# Side-chain swaps in a minibinder for an archaeal dTTP/UTP pyrophosphatase

The target is an archaeal dTTP/UTP pyrophosphatase: MKKIILASTSPRRHELAKSMGLDFEIIPSNYKEDMTLKLDPKKLVKELAYGKAKDVAKRLNEGIIIGADTIVVYNDKILGKPKSEKDAYDMLKMLSGKTHYVYTGTAIIDLETKQEIIDLEITKVHFNELSEKEIQGYIKTGEAMDKAGAYGIQDLSSIFVKKIEGCYFNVMGFPIYNIYKNLQKLNIDIFEYERWKKRKA

The starting minibinder is: MSEAEKRIEELLEKHPFLRQIYDFLVERMKSLGDEINDEVILRFLLMGLRLEQGKAYVNANGYSMATLPDEELVKVAKRFREEQ

The predicted pose of the binder on its target:
């Protein structure tokens, strides 16, 4: 199988890629994200994913490069990482009892064939009504500060999520079924390999 | 019923949370014109089961962040993070 390279330092993406049974190497992207670009959120997240993958691809001679970028969208606005505990509070208060979206752009570049696949995954997330104590308690843990939208499905704030419509794994920033199908378009079927079967036995 | 189908039904019965992952996979397979592939579904459900650990821990202990003392809440957050 061709070497797969993940152009991301995200521990969540690394964990999900390993769980898919991908045999991959991590090469961090040096792509500078320009969040000041006035692109619609769907186009922006695809551009950022592609930029990350392309930056790594231009430094290599072979392999399959996977890039990704994930944003939280509420009322057509992008919610980034909180700038302060007050900002985290304001974000959680705003999302409380509401519906928002997680967009992930994916980019897969095959250096041998020169094929490029750029795709988008959108997941709808419904929040529970959050009490003042729940918001304040979560903020005190310090977990909100490194997460877009001030929450994550992999920590205590996972209980803030009432319901998910779409790819569950997309909420962690790696839409594994989207990536699986796009790898198949490149003639890479990770679930049909004997190595994968042995690993799961 | 295939072995994969049996295991899927058992997982969904025991872990209702996984239903949302199952429903998504079936809908996505249909929307792409693919046949339903129970082996692939089962593999994704098993991945999803590992993610449930955090929610199951909180639910099994019967508490919320609103009812725990602050110092206990910090300990819970730390343990949850370490168990990822």
């Amino acid at each position: 199988m061709k070497k797969i390279i993940l152009a991301s330092t995200s521990p969540r993406r690394h964990e999900l890629a390993k769980s898919m049974g991908l045999d991959f190497e991590i090469i961090p992207s040096n792509y500078k994200e320009d969040m000041t670009l006035k692109l619609d959120p769907k186009k922006l997240v695809k551009e950022l994913a592609y930029g990350k993958a392309k930056d790594v691809a231009k430094r290599l001679n072979e392999g399959i490069i996977i890039g990704a970028d994930t944003i939280v969208v509420y009322n057509d606005k992008i919610l980034g990482k909180p700038k302060s505990e007050k900002d985290a509070y304001d974000m959680l208060k705003m999302l409380s009892g509401k519906t928002h979206y997680v967009y992930t752009g994916t980019a897969i570049i095959d250096l041998e064939t020169k094929q490029e696949i750029i795709d988008l995954e959108i997941t709808k997330v419904h929040f529970n009504e959050l009490s003042e104590k729940e918001i304040q308690g979560y903020i005190k843990t310090g977990e909100a500060m490194d997460k877009a939208g001030a929450y994550g499905i992999q920590d205590l704030s996972s209980i803030f999520v009432k319901k998910i419509e779409g790819c569950y794994f997309n909420v962690m920033g790696f839409p594994i079924y989207n990536i699986y199908k796009n790898l198949q378009k490149l003639n890479i079927d990770i679930f049909e390999y004997e190595r994968w079967k042995k690993r799961k036995a | 019923m295939s072995e994969a189908e049996k295991r899927i039904e058992e997982l969904l019965e025991k872990h209702p949370f996984l239903r949302q992952i199952y429903d998504f996979l079936v809908e996505r397979m249909k929307s792409l014109g693919d046949e339903i592939n129970d082996e692939v579904i089962l593999r994704f459900l098993l991945m999803g089961l590992r993610l449930e650990q955090g929610k199951a821990y909180v639910n099994a202990n019967g508490y919320s962040m609103a009812t725990l003392p602050d110092e206990e809440l910090v300990k819970v957050a730390k343990r949850f993070r370490e168990e990822q």

Every structure and outcome here reflects a computer prediction of the interface, and none comes from an experiment.

## Glutamine in place of Phe24, alanine in place of Arg43

How does this variant compare with the start? It is far inferior by the score, and has no reliable bound position. In the start, Phe24 on binder helix 2 lies against target Gly166 and Cys167, while Arg43 on helix 3 hydrogen-bonds to the backbone of target Phe191. Either loss could matter. The start remains the working design.

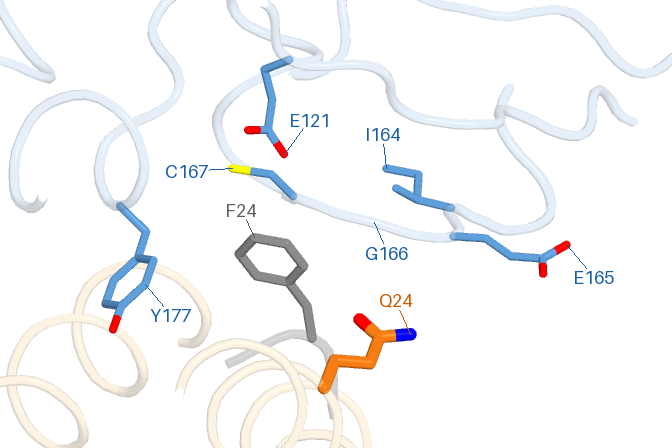
Glutamine (orange) in place of Phe24 (gray), with target residues including Gly166 and Cys167 in blue. Throughout, dashed lines are the polar contacts of just the one model drawn; a bond that most other predictions lack is treated as absent in the text.

## Aspartate in place of Leu32, valine in place of Leu51

What comes of replacing two leucines? The predicted effect is positive, and both swaps are kept. On helix 2, Asp32 only grazes target Lys181, which leucine rested against. On helix 3, Val51 keeps target Met172 but leaves Tyr168 and Phe169. Binder Glu52 gains a hydrogen bond to target Tyr168, perhaps because the smaller valine makes room.

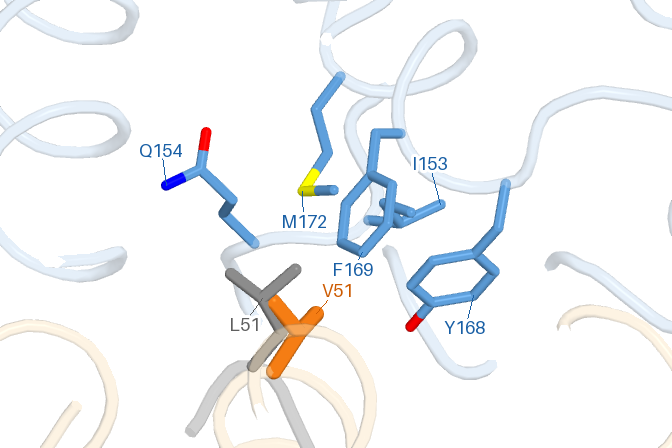
Valine in place of Leu51, with target Tyr168, Phe169 and Met172.

## Aspartate in place of both Met29 and Gln84

How does the working design respond to two more acids? Binding is predicted to weaken greatly, with no dependable pose, so neither stays. Met29 on helix 2 lay against target Tyr177, whereas the binder's terminal Gln84 had no lasting contact. Burying a charge beside that ring is a plausible cost.

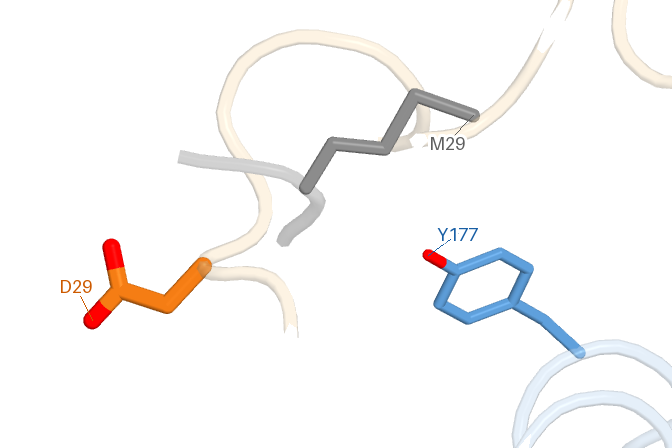
Aspartate in place of Met29, overlaid on the earlier pose beside target Tyr177.

## Proline in place of Gln20, glutamate in place of Asp32

What do these helix 2 swaps do? Their predicted effect is strongly negative, and the variant, which cannot be placed with confidence, is dropped. Gln20 touched target Ile164, and Asp32 only brushed target Tyr177 and Lys181. Proline lacks the backbone hydrogen that a helix uses for bonding and may distort this one, though glutamate could contribute.

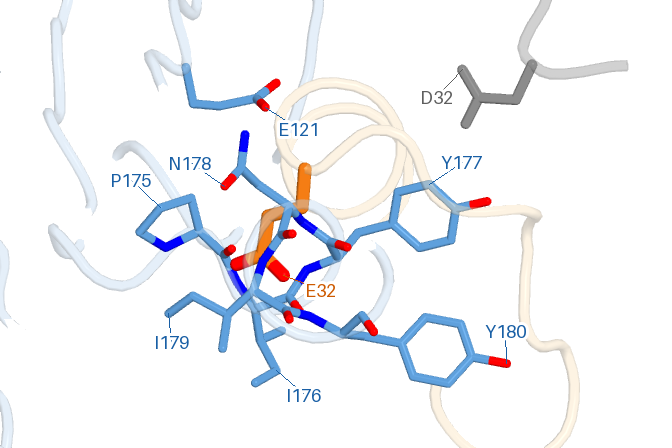
Glutamate in place of Asp32, overlaid on the earlier pose near target Tyr177 and Tyr180.

## Tryptophan in place of Met47, serine in place of Glu52

What if one helix 3 side chain grows and another shrinks? The variant is superior by the score and becomes the working design. Trp47 keeps methionine's contacts with target Met20, Phe169, Ile176 and Phe191 and also reaches Leu22 and Ile190. It hydrogen-bonds to target Glu194 and the Met20 backbone. Ser52 gives up the hydrogen bond to target Tyr168, so fuller packing of the hydrophobic pocket seems the likelier source of the gain.

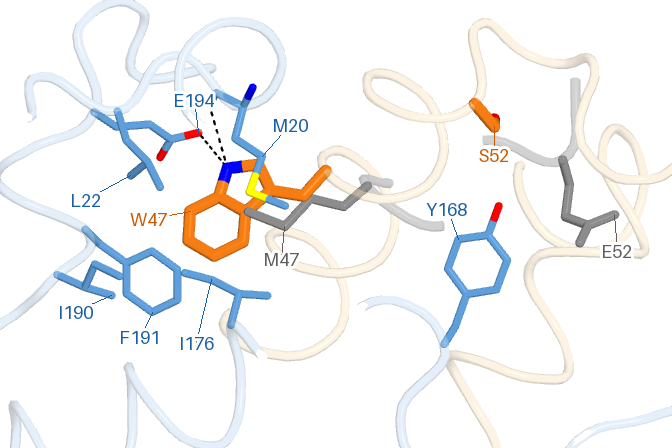
Tryptophan in place of Met47 and serine in place of Glu52, with target Met20, Tyr168, Phe191 and Glu194.

## Leucine in place of Gly54, isoleucine in place of Leu68

How do these aliphatic swaps fare? They are predicted to strengthen binding, and both carry forward. Leu54 on helix 3 skims target Glu15 and Ser19, where glycine had no steady partner. The pose shifts, and binder loop residue 68 trades a faint touch on target Lys133 for a backbone hydrogen bond to Arg12. Binder Met65 bonds likewise, and Ala66 meets target Lys147. The benefit may come from this repositioning, since the new side chains touch little.

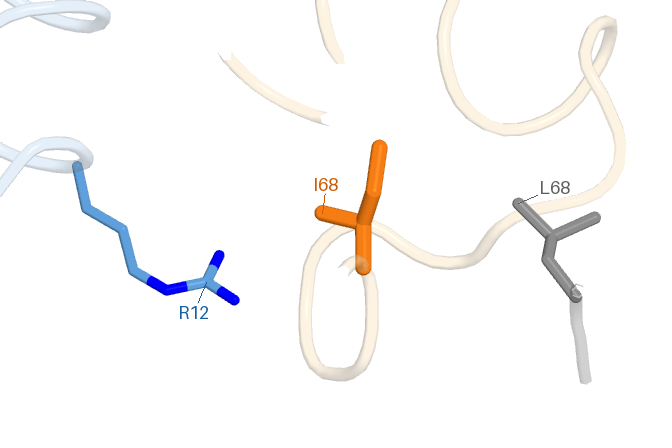
Isoleucine in place of Leu68 near target Arg12, with the old binder overlaid on the new pose.

## Valine in place of Ile21, glycine in place of Phe24

What follows from trimming helix 2? The predicted effect is negative, and the working design stands. Val21 retains isoleucine's contacts with target Tyr168 and Phe169. Gly24, however, hardly reaches target Gly166 and loses Cys167 and Tyr177. The missing ring probably matters most, and glycine may also loosen the helix.

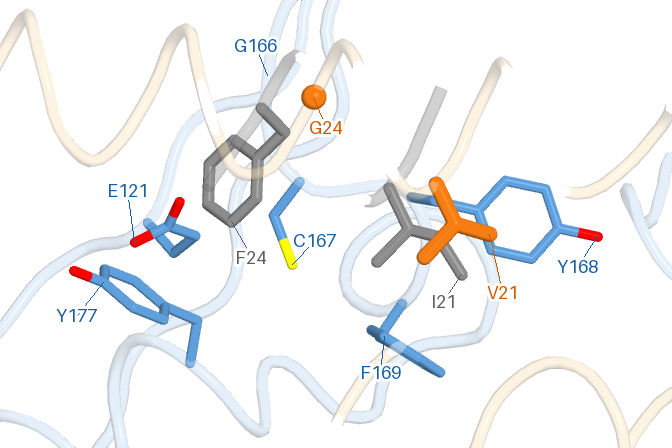
Glycine in place of Phe24 and valine in place of Ile21, with target Gly166, Tyr168 and Tyr177.

## Aspartate in place of Ile68, methionine in place of Gln84

Where do these loop swaps rank? They are inferior by the score and are set aside. The pose moves, and binder residues 65 and 68 lose their backbone bonds to target Arg12. Aspartate forms no salt bridge to compensate, despite its suitable charge. At the binder's tip, Met84 loses only a glancing contact with target Arg199.

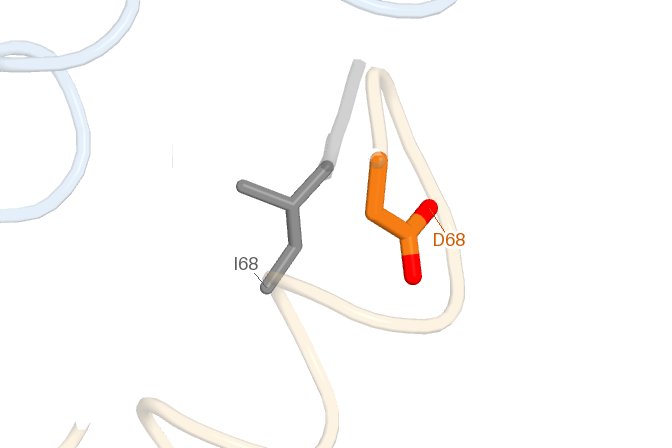
Aspartate in place of Ile68, with the old binder overlaid on the new pose.

## Leucine in place of Phe24, glutamine in place of Ile68

What about other side chains at these two positions? Predicted binding weakens sharply, no trustworthy pose emerges, and the variant is discarded. The swaps remove the ring lying on target Gly166, Cys167 and Tyr177 and alter the loop that holds target Arg12. Disturbing both regions may explain the size of the drop.

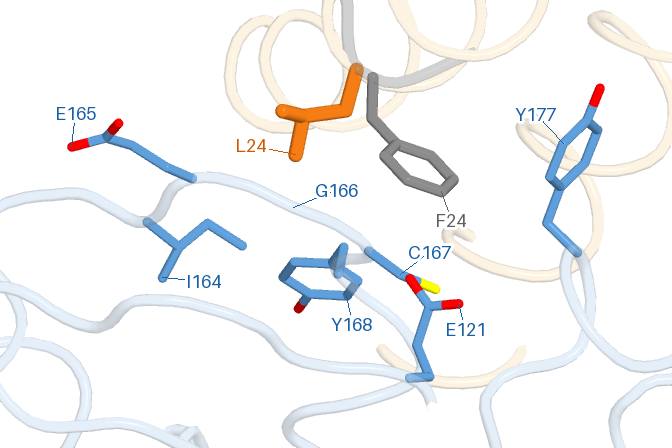
Leucine in place of Phe24, with target Gly166, Cys167 and Tyr177.

## Isoleucine in place of Val40, glutamine in place of Arg81

What happens on adding a carbon to helix 3 and removing a charge from helix 4? The predicted effect is about neutral, so the working design is unchanged. Ile40 sits against target Tyr180 and Phe191 just as valine did. Gln81 loses arginine's salt bridge to target Glu15 but also removes a positive charge from beside target Lys18, and these effects may cancel.

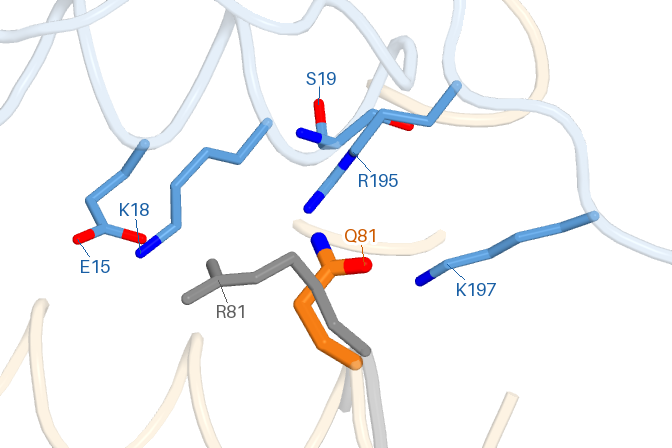
Glutamine in place of Arg81, with target Glu15, Lys18 and Ser19.

## Leucine in place of Phe24, histidine in place of Val51

How does Leu24 fare with a different companion? The variant is inferior by the score and is not kept. Leu24 touches target Ile164 and Tyr168, leaving the patch that phenylalanine covered. His51 on helix 3 keeps target Leu16 and Met172 but loses Met20, and its polar ring may suit these greasy neighbours poorly. New polar contacts elsewhere do not make up the difference.

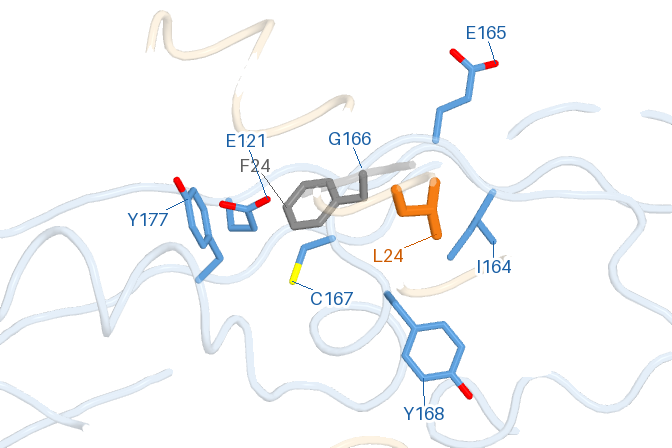
Leucine in place of Phe24, with target Ile164, Gly166 and Tyr168.

## Isoleucine in place of Phe24, tryptophan in place of Arg81

What if helix 2 loses a ring and helix 4 gains one? The pair is predicted to weaken binding and is dropped. Ile24 touches target Ile164 and Gly166 but misses Cys167 and Tyr177. Trp81 exchanges the salt bridge to target Glu15 for a hydrogen bond. Since an earlier variant tolerated losing Arg81, suspicion falls on position 24, where a flat ring may best cover the target's glycine.

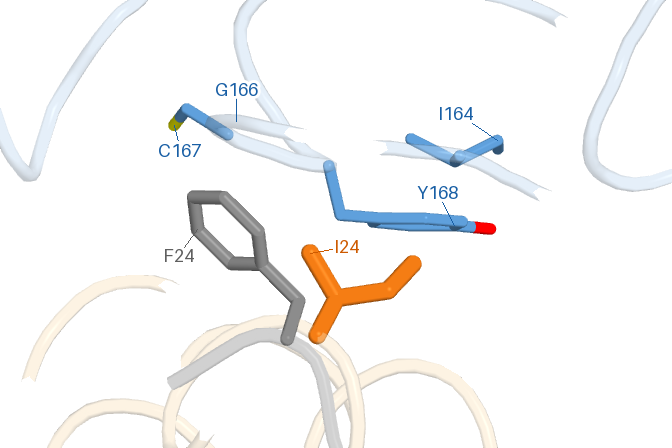
Isoleucine in place of Phe24 near target Ile164 and Gly166, with the old binder overlaid on the new pose.

## Valine in place of Met29, asparagine in place of Arg43

How do these shorter side chains compare? They are roughly level by the score, and neither is adopted. Val29, like methionine, only brushes target Tyr177. Asn43 stays against target Phe191 but loses the salt bridge to Glu194. That bridge appears dispensable, unless new hydrogen bonds elsewhere, to target Tyr177 and Ser19, offset it.

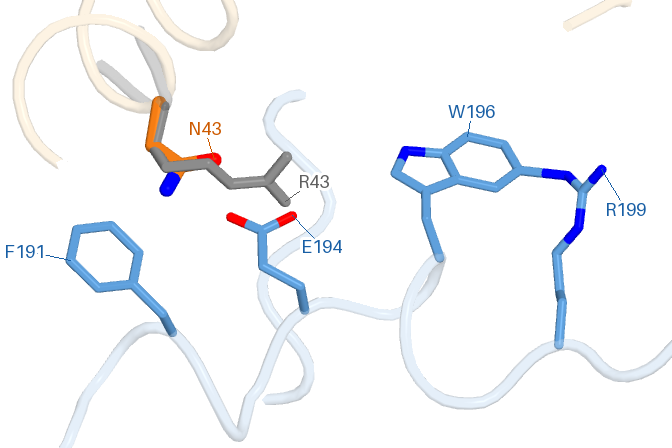
Asparagine in place of Arg43, with target Phe191 and Glu194.

## Asparagine in place of Ala66, arginine in place of Ala77

What results when two alanines become larger and polar? The predicted effect is negative, so the alanines stay. The pose shifts, and loop residue Asn66 leaves target Lys147 to graze Glu15. On helix 4, Ala77 rested on that same glutamate, yet Arg77 finds no steady partner. Close fit may count for more here than opposite charge.

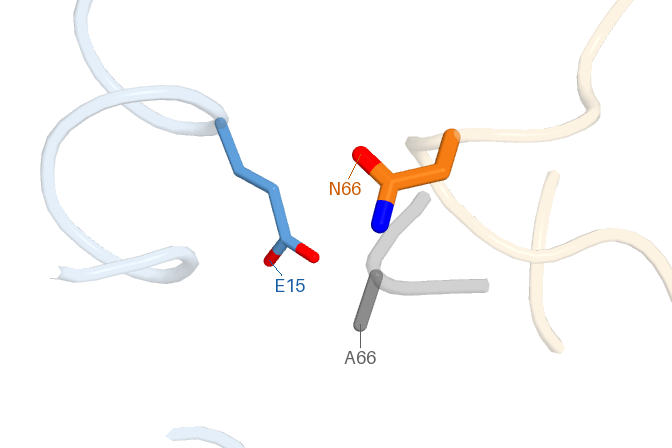
Asparagine in place of Ala66 near target Glu15, with the old binder overlaid on the new pose.

## Methionine in place of Arg43, tryptophan in place of Phe44

How do these adjacent helix 3 swaps rank? They are far inferior by the score and are rejected. Met43 touches target Phe191 and Trp196 but cannot form the salt bridge to Glu194. Trp44 keeps target Ile176, Tyr177 and Tyr180 while exchanging Phe191 for Phe169, which binder Ile21 no longer touches. The larger ring may upset an already snug fit.

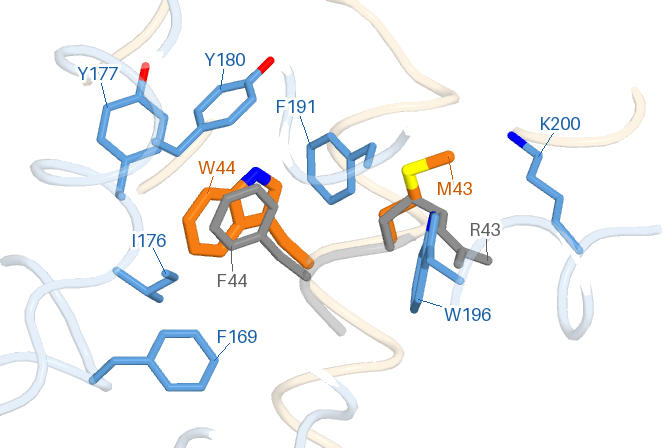
Tryptophan in place of Phe44 and methionine in place of Arg43, with target Phe169, Tyr180, Phe191 and Trp196.

## Tryptophan in place of Phe44, glutamine in place of Arg81

What does Trp44 do with Arg43 intact? The predicted effect is again strongly negative, and the working design holds. Trp44 makes the same exchange of target Phe191 for Phe169, and Gln81 loses the bridge to target Glu15. Gln81 already appeared in a neutral variant, so tryptophan is the likely cause, although it is never tested alone.

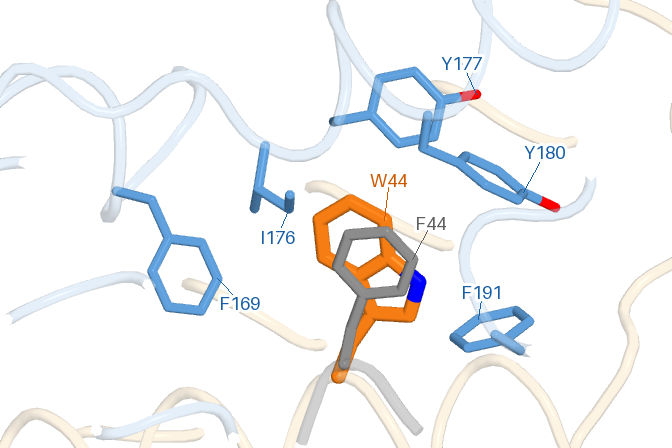
Tryptophan in place of Phe44, with target Phe169, Tyr177 and Phe191.

## Asparagine in place of both Arg7 and Trp47

What do two small amides change? They are predicted to weaken binding and are not retained. Position 7 on helix 1 has no steady target contact before or after. Asn47 still touches target Met20 and Phe169 but loses tryptophan's hydrogen bonds and the rest of its pocket, which probably explains the decline.

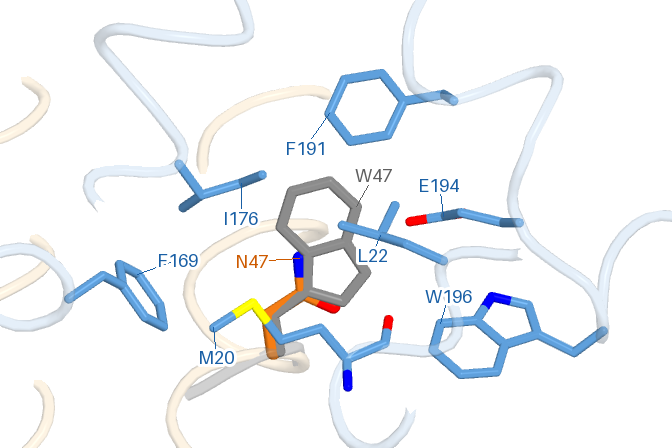
Asparagine in place of Trp47, with target Met20, Phe169, Phe191 and Glu194.

## The resulting design and what the target favors

The best design, far superior to the start by the score, carries Asp32, Trp47, Val51, Ser52, Leu54 and Ile68: MSEAEKRIEELLEKHPFLRQIYDFLVERMKSDGDEINDEVILRFLLWGLRVSQLKAYVNANGYSMATIPDEELVKVAKRFREEQ

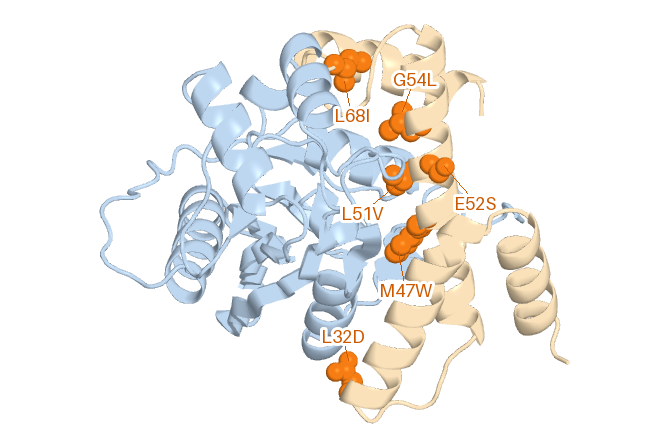
The final complex, with the target pale blue, the binder pale orange and side chains that differ from the start as orange spheres.

The predictions favor a hydrophobic face on binder helices 2 and 3, though paired swaps make each position's role an inference. Phenylalanine suits position 24, over target Gly166, Cys167 and Tyr177, and position 44, among target Ile176, Tyr177, Tyr180 and Phe191. Position 47 favors tryptophan, which combines broad packing with hydrogen bonding, and position 51 a compact nonpolar side chain. Farther along, the predictions favor a loop whose backbone meets target Arg12, with isoleucine at binder position 68 and small residues at 66 and 77.

The salt bridges from binder Arg43 and Arg81 look negotiable. The predictions argue against removing the ring at 24, enlarging it at 44 or shrinking residue 47, and more tentatively against proline at 20, a charge at 29 or a polar side chain at 68.